# Side-chain swaps in an antibody Fv directed at a plasmid killer protein

The target was a plasmid maintenance system killer protein from Actinomycetes, possibly a single domain of it. The site under study combined largely hydrophobic strands and neighbouring helical residues with loops bearing charged side chains.

Target sequence: MEAGMLLIYDNEGLRRLAVDAAFRPIEWEPDLVRSYRQKLQSLFAARDREDLRQVASLDLRAENGRDGTRCSIRLVNGSRLLLTFDDSKTDQVTVVAIVGSSMREAAS

The binder was an antibody Fv, made of the variable domains of a heavy chain (HC) and a light chain (LC).

Starting sequences: VH: EVQLVQSGAEVKKPGSSVKVSCKASGYTFIYYFMHWVRQAPGQGLEWIGEILPVSGETNYNQKFKDRATLTVDKSTSTAYMELSSLRSEDTAVYYCARGLGGKLVVRGIGIWGQGTLVTVSS VL: DIQMTQSPSSVSASVGDRVTITCKASQGISEQLAWYQQKPGKSPKLLIYAYGERASGVPSRFSDSGSGTDFTLTISSLQPEDFATYFCQQSYSTPFTFGGGTKVEIK

Co-folded model of the target and the binder:
């Protein structure tokens, strides 16, 4: 068995960032692109979700609300990478989207 | 800390234009969409459009596309919304609001400015 | 344009009550729905956004559920500070559109 998880991408931009190191649209924040690529290395190296849970820097969280199978990991500036796991395919993860952080409104 | 500080209230006559400013601080201005939303007195919220400062890309609600102009000044981290050919029904509080990110990030609206009341009356 | 239909338009409830607010999109929005709270004279405040993520500092009594076109915001135990108007908003497709709002009044 090859080490690492199979990554499925729901977004063509996210897929291209993962497989083409030269792909860096000028409109996308460089720190976020770098953070995303860095965290993908941890996903590639993990065998399953439990391996990911052990990596503190990922801050793997089960998401509240609408879909009980959704998790997230930390990116730069409070952004998070949304992931979906399928219990029937424990060596596979779907890379869904990047969600930006919310911040409290400053006191006026 | 992210802050959006808008220009003060305005009173305008029908047929004129208004330009509302929104000074941003506490984040990397050029990579986050800036949204504009208005709220007439006692009414719901209406999205006017968005601008991505790094590229100048804009998306407008078609209702406003002929009258609204969104711009930015990257050197001062300030966004502007200009609305022309004003009518009494344009009387509203106008908000700027920072998006959750740019094009890589799923769309959404996060932090809101304090609002700018624009009153259109003869 | 995607229409957002929100109900009820208003509700009166007591402190401690469970309050639910529904929001229906005219087409599928891939869970890209947000909820905002607005108090009189103030700008909207984000509560829950894209894929059900709770905004920083928002109490856990606020949650949502739903998928596809039908979404529900729940306040599990209403507090005095929750007196406000609540809006849903889809962020799936431009133009972004808001529900008509639900005014929550505390008896």
């Amino acid at each position: 068995m090859e080490a690492g998880m199979l990554l499925i991408y729901d977004n063509e931009g996210l897929r291209r960032l993962a497989v083409d190191a030269a792909f860096r649209p000028i409109e996308w924040e460089p720190d976020l692109v770098r953070s995303y690529r860095q965290k993908l290395q941890s996903l590639f190296a993990a065998r399953d979700r439990e391996d990911l849970r052990q990596v503190a820097s990922l801050d793997l969280r089960a998401e509240n609300g609408r879909d009980g199978t959704r998790c997230s990991i930390r990116l730069v500036n409070g952004s998070r990478l949304l992931l979906t796991f399928d219990d029937s395919k424990t060596d596979q993860v779907t890379v869904v989207a990047i969600v930006g952080s919310s911040m409290r409104e400053a006191a006026s | 800390e992210v802050q959006l500080v808008q220009s003060g209230a305005e009173v305008k006559k029908p047929g004129s234009s208004v330009k509302v400013s929104c000074k941003a601080s506490g984040y990397t201005f050029i990579y986050y969409f800036m949204h504009w939303v208005r709220q007439a007195p006692g009414q719901g919220l209406e999205w006017i459009g968005e601008i991505l400062p790094v590229s100048g890309e804009t998306n407008y609600n078609q209702k406003f596309k002929d009258r609204a102009t969104l711009t930015v000044d990257k050197s001062t981290s300030t966004a502007y919304m200009e609305l022309s050919s004003l009518r009494s029904e344009d009387t509203a509080v106008y908000y700027c609001a920072r998006g959750l990110g740019g094009k890589l990030v799923v769309r959404g609206i996060g932090i809101w400015g304090q609002g700018t009341l624009v009153t259109v009356s003869s | 344009d995607i229409q957002m239909t929100q109900s009820p338009s208003s509700v009166s409830a007591s402190v401690g009550d469970r309050v639910t607010i529904t929001c229906k999109a005219s087409q599928g929005i891939s869970e890209q729905l947000a909820w905002y709270q607005q108090k009189p004279g103030k700008s909207p405040k984000l509560l829950i956004y894209a894929y059900g993520e709770r905004a920083s500092g928002v109490p856990s009594r606020f949650s949502d559920s739903g998928s596809g076109t039908d979404f529900t915001l729940t306040i599990s135990s209403l507090q005095p500070e929750d007196f406000a108007t609540y809006f849903c908003q889809q962020s799936y497709s431009t133009p972004f559109t808001f529900g008509g709002g639900t005014k929550v009044e505390i008896k």

All structures and binding outcomes described here were computed, and none came from an assay. Residues are numbered sequentially along each chain, without an antibody numbering scheme.

In the starting model, the first two HC complementarity-determining regions, CDR-H1 and CDR-H2, met the target loop around Glu27. CDR-H3 reached from that loop to the target strand carrying Ile98 and Val99, while the LC covered target Arg66, Arg70, Leu82 and Val96. Each design was made from the running best, initially this Fv, and compared with it.

## 1. HC Val54→Arg / LC Ala50→Leu

HC Val54, in CDR-H2, rested against target Glu27, and LC Ala50, in CDR-L2, grazed target Arg66. Once arginine and leucine were introduced, the predicted interaction weakened greatly, and the pair was discarded.

The variant could not be placed reliably on the target, so no new contacts could be assigned. Either larger side chain may have crowded the interface, but their effects could not be separated.

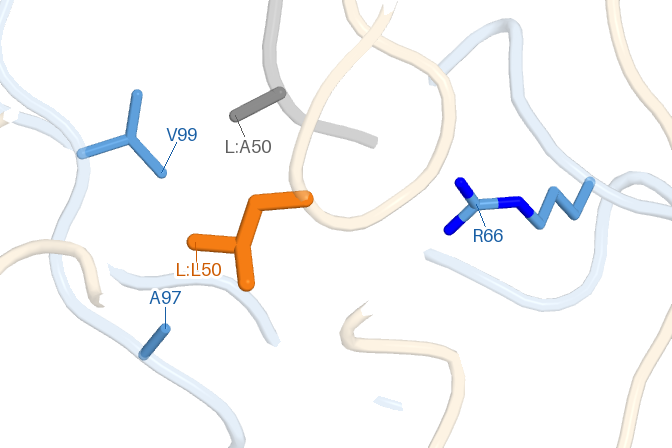
LC Ala50→Leu is shown near target Arg66, Ala97 and Val99, with the old side chain gray, the new one orange and target residues blue. Dashes in these pictures mark polar contacts in a single prediction; the text counts only contacts that most of the models share.

## 2. LC Glu53→Ala

LC Glu53, in CDR-L2, held its negative charge close to that of target Glu63. Changing it to alanine had essentially no net effect on predicted binding, and the starting Fv remained the running best.

Alanine made only marginal contact with target Val99. Removing the like charge was apparently insufficient by itself.

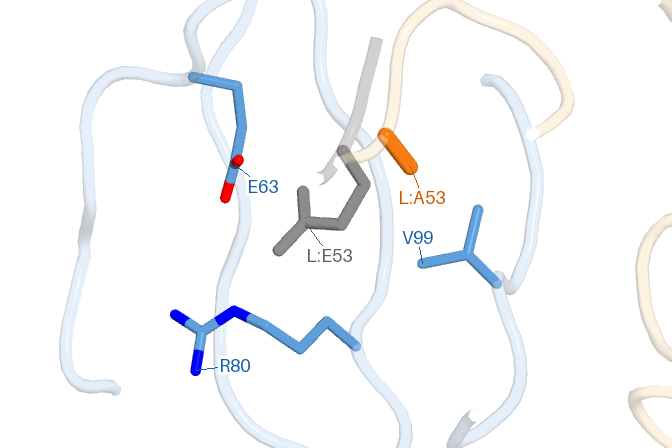
LC Glu53→Ala is shown with target Glu63, Arg80 and Val99.

## 3. LC Glu53→Phe

The same glutamate beside target Glu63 was next replaced by phenylalanine. For this variant, modelled binding improved, and it became the running best.

The ring lay against target Glu63, Leu82 and Val99. Since alanine had also removed the charge, the gain probably came from covering hydrophobic strand residues that a methyl group could hardly reach.

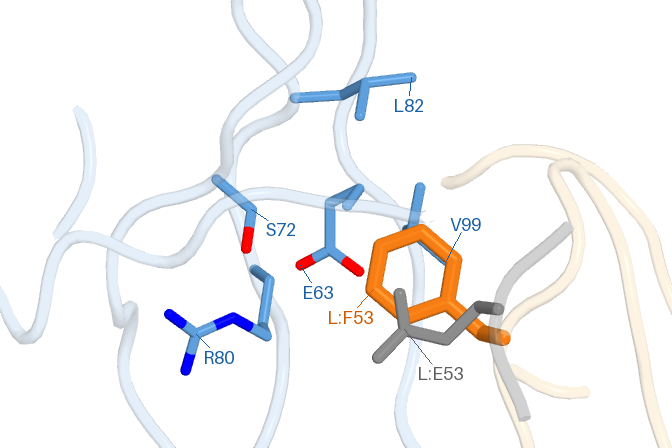
LC Glu53→Phe is shown among target Glu63, Ser72, Arg80, Leu82 and Val99.

## 4. HC Leu104→Gly

HC Leu104, in CDR-H3, contacted a hydrophobic cluster of target Leu14, Leu17, Trp28, Leu32 and Ile98. According to the structural model, the swap to glycine increased binding, and it was carried forward with LC Phe53.

Glycine only brushed target Trp28 and Ile98, while HC Arg98 gained a hydrogen bond to the backbone of target Ser101. The loss of hydrophobic contact does not explain an improvement. Possibly leucine fitted only with strain, and glycine, which allows more backbone conformations, let the loop settle.

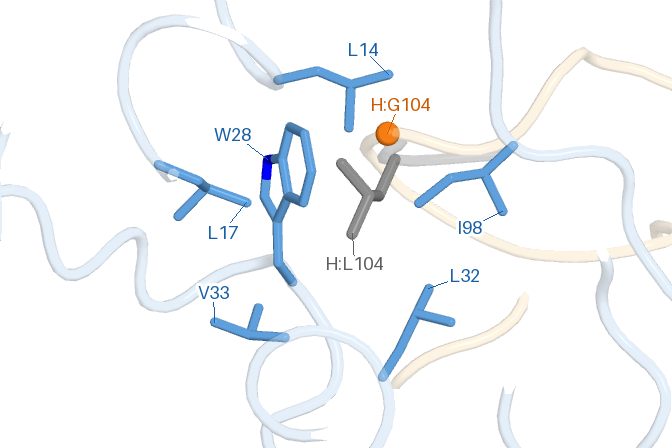
HC Leu104→Gly is shown with target Leu14, Leu17, Trp28, Leu32 and Ile98.

## 5. LC Gly52→Asp

LC Gly52, in CDR-L2, lay just within reach of target Asn64. In silico, the aspartate variant's affinity was on par with the running best, and glycine was kept.

Aspartate touched target Asn64 just as lightly, and HC Glu1 gained contact with target Ala106. The added carboxylate seemed to find neither a strong partner nor an obstacle.

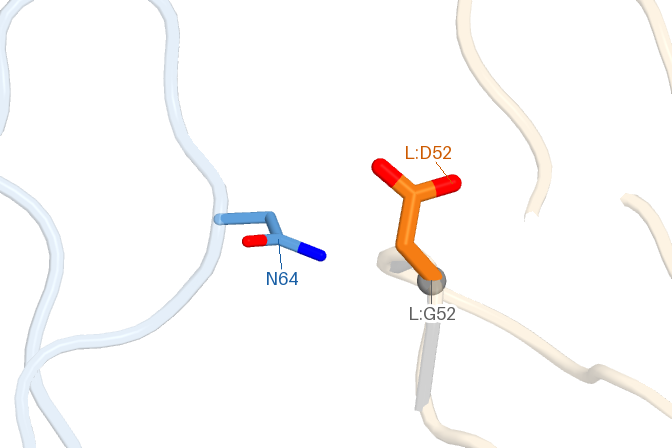
LC Gly52→Asp is shown beside target Asn64.

## 6. LC Arg54→Leu

LC Arg54, also in CDR-L2, had no persistent contact with the target. With leucine in its place, the predicted interaction was practically unaltered, and the swap was not adopted.

Leucine found no lasting partner either, which probably explains why losing a charge mattered so little. A residue can belong to a CDR yet lie outside the interface.

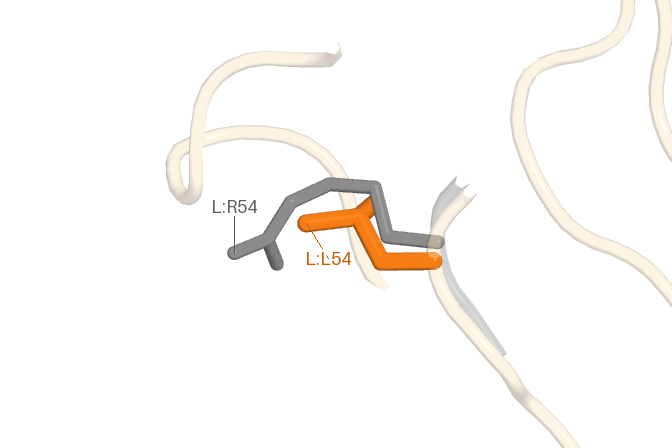
LC Arg54→Leu is shown with no target residue near enough to be drawn.

## 7. HC Ile111→Leu

In the running best, HC Ile111 of CDR-H3 skimmed target Ser102, Met103 and Arg104. It was changed to its isomer, leucine. No appreciable effect on computed binding followed, and isoleucine stayed.

Leucine settled against target Met103, but the hydrogen bond from HC Arg98 to target Ser101 disappeared. These changes may have offset each other, or both may have been unimportant.

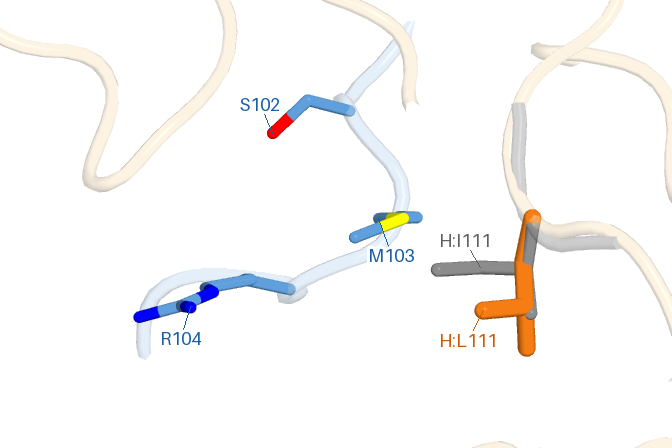
HC Ile111→Leu is shown with target Ser102, Met103 and Arg104.

## 8. HC Leu52→Lys

HC Leu52, in CDR-H2, leaned on target Glu27. For the lysine variant, predicted binding deteriorated sharply, so leucine was retained.

Lysine formed a salt bridge with target Glu27, but the binder shifted. HC Ser55 lost its hydrogen bond and packing with that glutamate, HC Glu57 no longer lay near it, and HC Val54 gained contact with target Ile26. The new ion pair probably could not repay the cost of disturbing this arrangement and partly burying a charge.

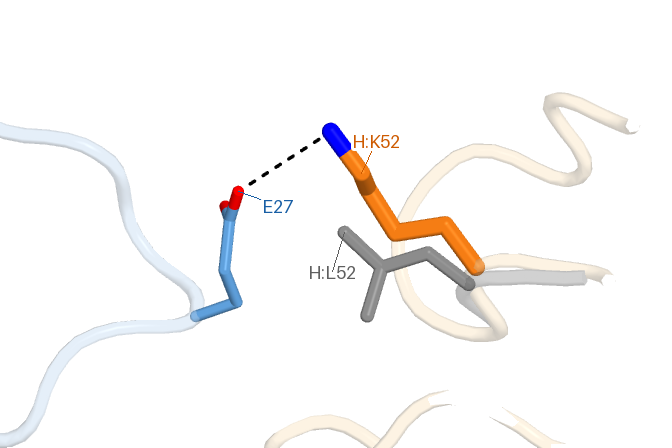
HC Leu52→Lys is shown at target Glu27, with the old binder superimposed on the new pose.

## 9. LC Phe53→Tyr

LC Phe53 contacted target Glu63, Leu82 and Val99, and tyrosine added a hydroxyl group to its ring. According to the structural model, the swap decreased binding, and phenylalanine was kept.

Tyrosine preserved those contacts and hydrogen-bonded to target Glu63, but the binder moved. HC Arg98 exchanged its bond to the backbone of target Ser101 for one to Ser102, and LC Tyr49 lost its bond to the backbone of target Gly100. Accommodating the hydroxyl may have cost more across the interface than it gained locally.

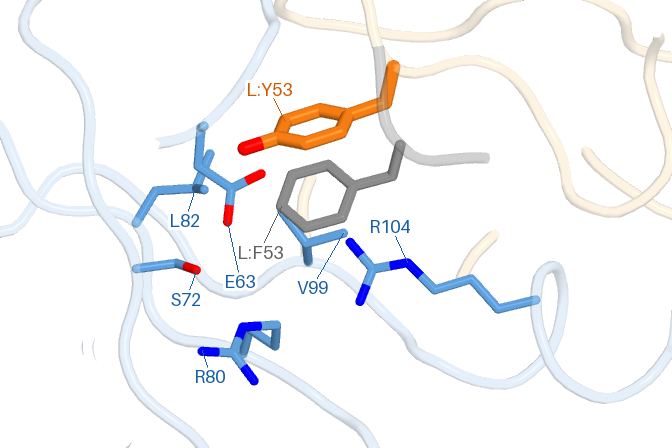
LC Phe53→Tyr is shown with target residues including Glu63, Leu82 and Val99.

## 10. HC Tyr31→Asp

HC Tyr31, in CDR-H1, lay along target Glu27, Trp28, Glu29 and Pro30. In silico, the aspartate variant's affinity declined steeply relative to the running best, and it was set aside.

No dependable model of the complex emerged. The swap removed a broad aromatic surface and would have brought a negative charge near two target glutamates, and both changes were plausibly harmful.

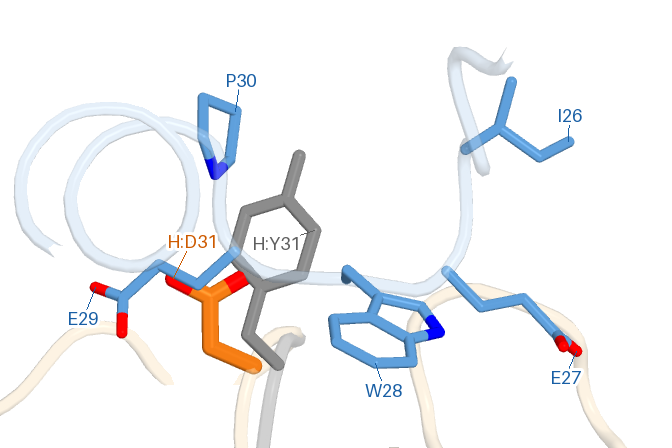
HC Tyr31→Asp is shown beside target Ile26 through Pro30, with the variant superimposed on the earlier design's pose.

## 11. HC Tyr31→Val / LC Phe53→Pro

HC Tyr31 covered target Glu27 through Pro30, while LC Phe53 met target Glu63, Leu82 and Val99. Once valine and proline were introduced, the predicted interaction weakened greatly, and neither was kept.

The binder's position was again uncertain. Losing two aromatic contacts was a likely cause, and proline may also have distorted CDR-L2, but neither swap was tested alone.

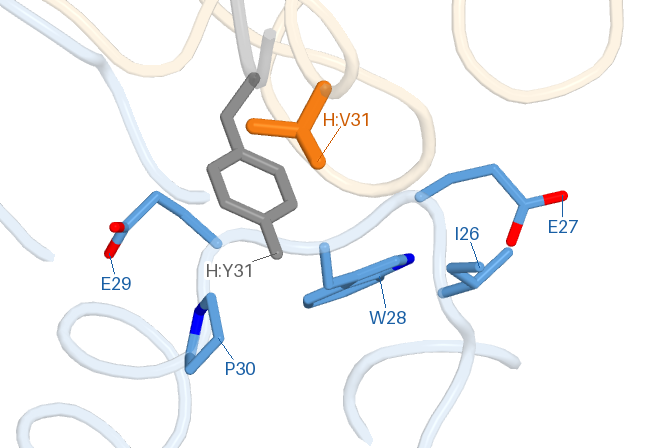
HC Tyr31→Val is shown with target Ile26, Glu27, Trp28, Glu29 and Pro30.

## 12. HC Glu57→Lys / HC Val105→Trp

HC Glu57, in CDR-H2, sat near the like charge of target Glu27, and HC Val105, in CDR-H3, contacted target Ile98. They were changed to lysine and tryptophan. Enhanced binding followed in the prediction, and this design became the running best.

HC Lys57 formed a salt bridge with target Glu27, and HC Trp105 spread across target Leu32, Ser79, Ile98, Val99 and Gly100. The binder shifted, and HC Gly104 gained a backbone-to-backbone hydrogen bond with target Ile98. HC Val106 and LC Tyr51 gained contact with target Val99 and Arg70, respectively, while HC Arg98, HC Leu100 and LC Tyr49 gave up contacts. Both the charge reversal and the larger ring plausibly helped, although their shares were unknown.

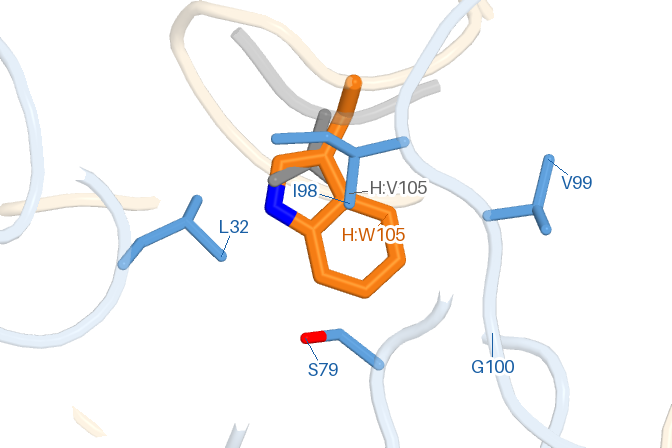
HC Val105→Trp is shown with target Leu32, Ser79, Ile98, Val99 and Gly100.

## 13. HC Arg98→Tyr / LC Phe53→Val

HC Arg98, in CDR-H3, now lacked a stable target partner, whereas LC Phe53 contacted target Glu63 and Leu82. For the variant with tyrosine and valine, modelled binding deteriorated severely, and the running best stood.

Tyrosine scarcely reached target Ser102, and valine retained only target Leu82. The binder moved, breaking the backbone bond between HC Gly104 and target Ile98. Reduced packing and that lost bond probably contributed, but either swap could have caused the movement.

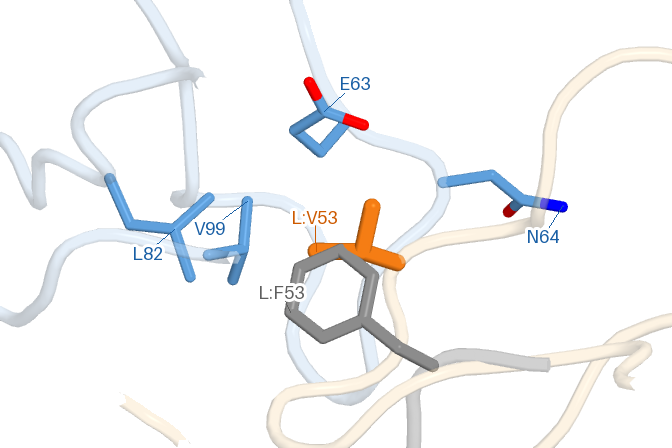
LC Phe53→Val is shown with target Glu63, Asn64, Leu82 and Val99.

## 14. HC Leu100→Gln / LC Phe53→His

HC Leu100, in CDR-H3, made no consistent target contact, and LC Phe53 rested on target Glu63 and Leu82. According to the structural model, swapping them for glutamine and histidine greatly decreased binding. Both swaps were dropped.

Glutamine hydrogen-bonded to target Ser102 and touched Met103, while histidine left target Leu82 and lay against Glu63, Gly65 and Arg70. In the shifted complex, HC Lys103 gained a backbone hydrogen bond with target Trp28 but lost its salt bridge to Glu27 and its packing with both. One or both polar residues may have drawn the binder away from more valuable contacts.

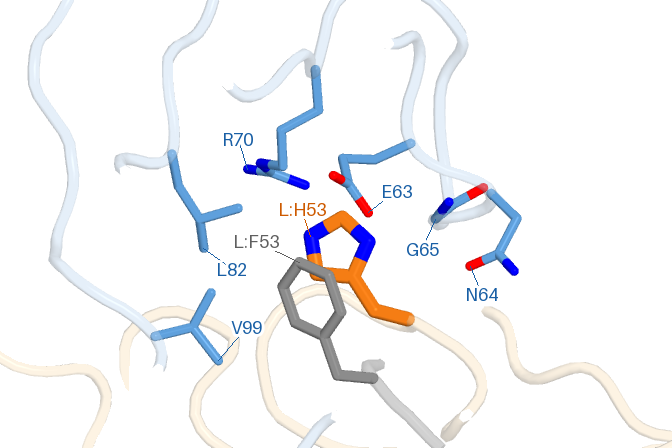
LC Phe53→His is shown with target residues including Glu63, Gly65, Arg70 and Leu82.

## 15. HC Gly104→Leu

HC Gly104 shared a backbone hydrogen bond with target Ile98, and this swap restored the original leucine. In silico, affinity fell far below that of the running best, so glycine was retained.

Leucine again contacted target Leu14, Leu17, Trp28 and Ile98, but the backbone bond was absent. Together with design 4, this suggested that a bulky side chain here hindered the fit of CDR-H3, however hydrophobic its surroundings.

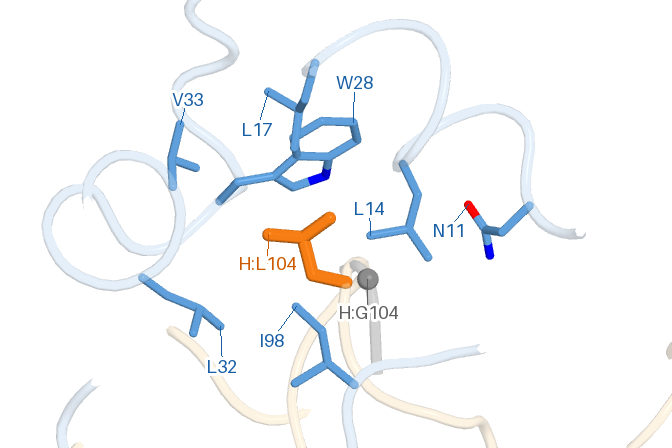
HC Gly104→Leu is shown with target residues including Leu14, Leu17, Trp28 and Ile98.

## The final design and what the target favors

Design 12 was the best overall, carrying HC Glu57→Lys / HC Leu104→Gly / HC Val105→Trp / LC Glu53→Phe. Its predicted binding was far better than that of the starting Fv, and its interface was modelled with confidence.

Final sequences: VH: EVQLVQSGAEVKKPGSSVKVSCKASGYTFIYYFMHWVRQAPGQGLEWIGEILPVSGKTNYNQKFKDRATLTVDKSTSTAYMELSSLRSEDTAVYYCARGLGGKGWVRGIGIWGQGTLVTVSS VL: DIQMTQSPSSVSASVGDRVTITCKASQGISEQLAWYQQKPGKSPKLLIYAYGFRASGVPSRFSDSGSGTDFTLTISSLQPEDFATYFCQQSYSTPFTFGGGTKVEIK

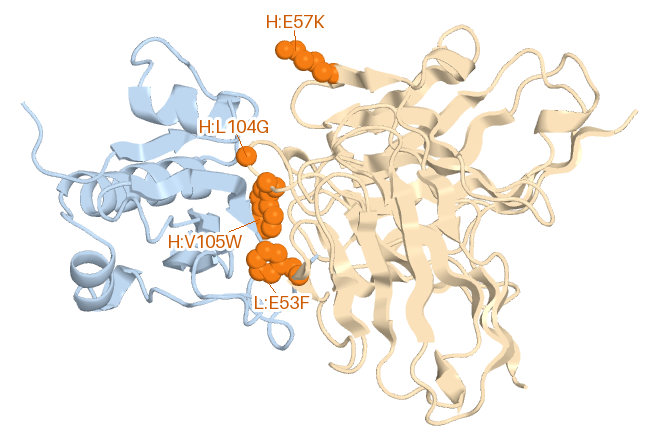
The final complex is shown with the target pale blue, the binder pale orange and the side chains that differ from the start as orange spheres.

At the target's acidic Glu27 loop, the predictions favored an aromatic cover from HC Tyr31 and well-placed partners for the glutamate. HC Lys57 and Lys103 supplied salt bridges, HC Ser55 a hydrogen bond, and HC Leu52 and Val54 nonpolar packing.

Along the target's Ile98 strand, they favored backbone pairing through HC Gly104 and Val106. Between these lay the broad ring of HC Trp105, which was assessed only together with HC Lys57. At target Leu82, phenylalanine was the best residue tried at LC position 53. Nearby, LC Tyr51 covered target Arg70, Leu82 and Val96, and the acidic LC Glu31 paired with target Arg66 and Arg70, although neither binder position was varied.

The predictions argued against aspartate at HC position 31, lysine at HC position 52, leucine at HC position 104 and a hydroxyl on the ring at LC position 53. More generally, they disfavored adding a salt bridge, hydrogen bond or hydrophobic contact at the expense of the surrounding fit.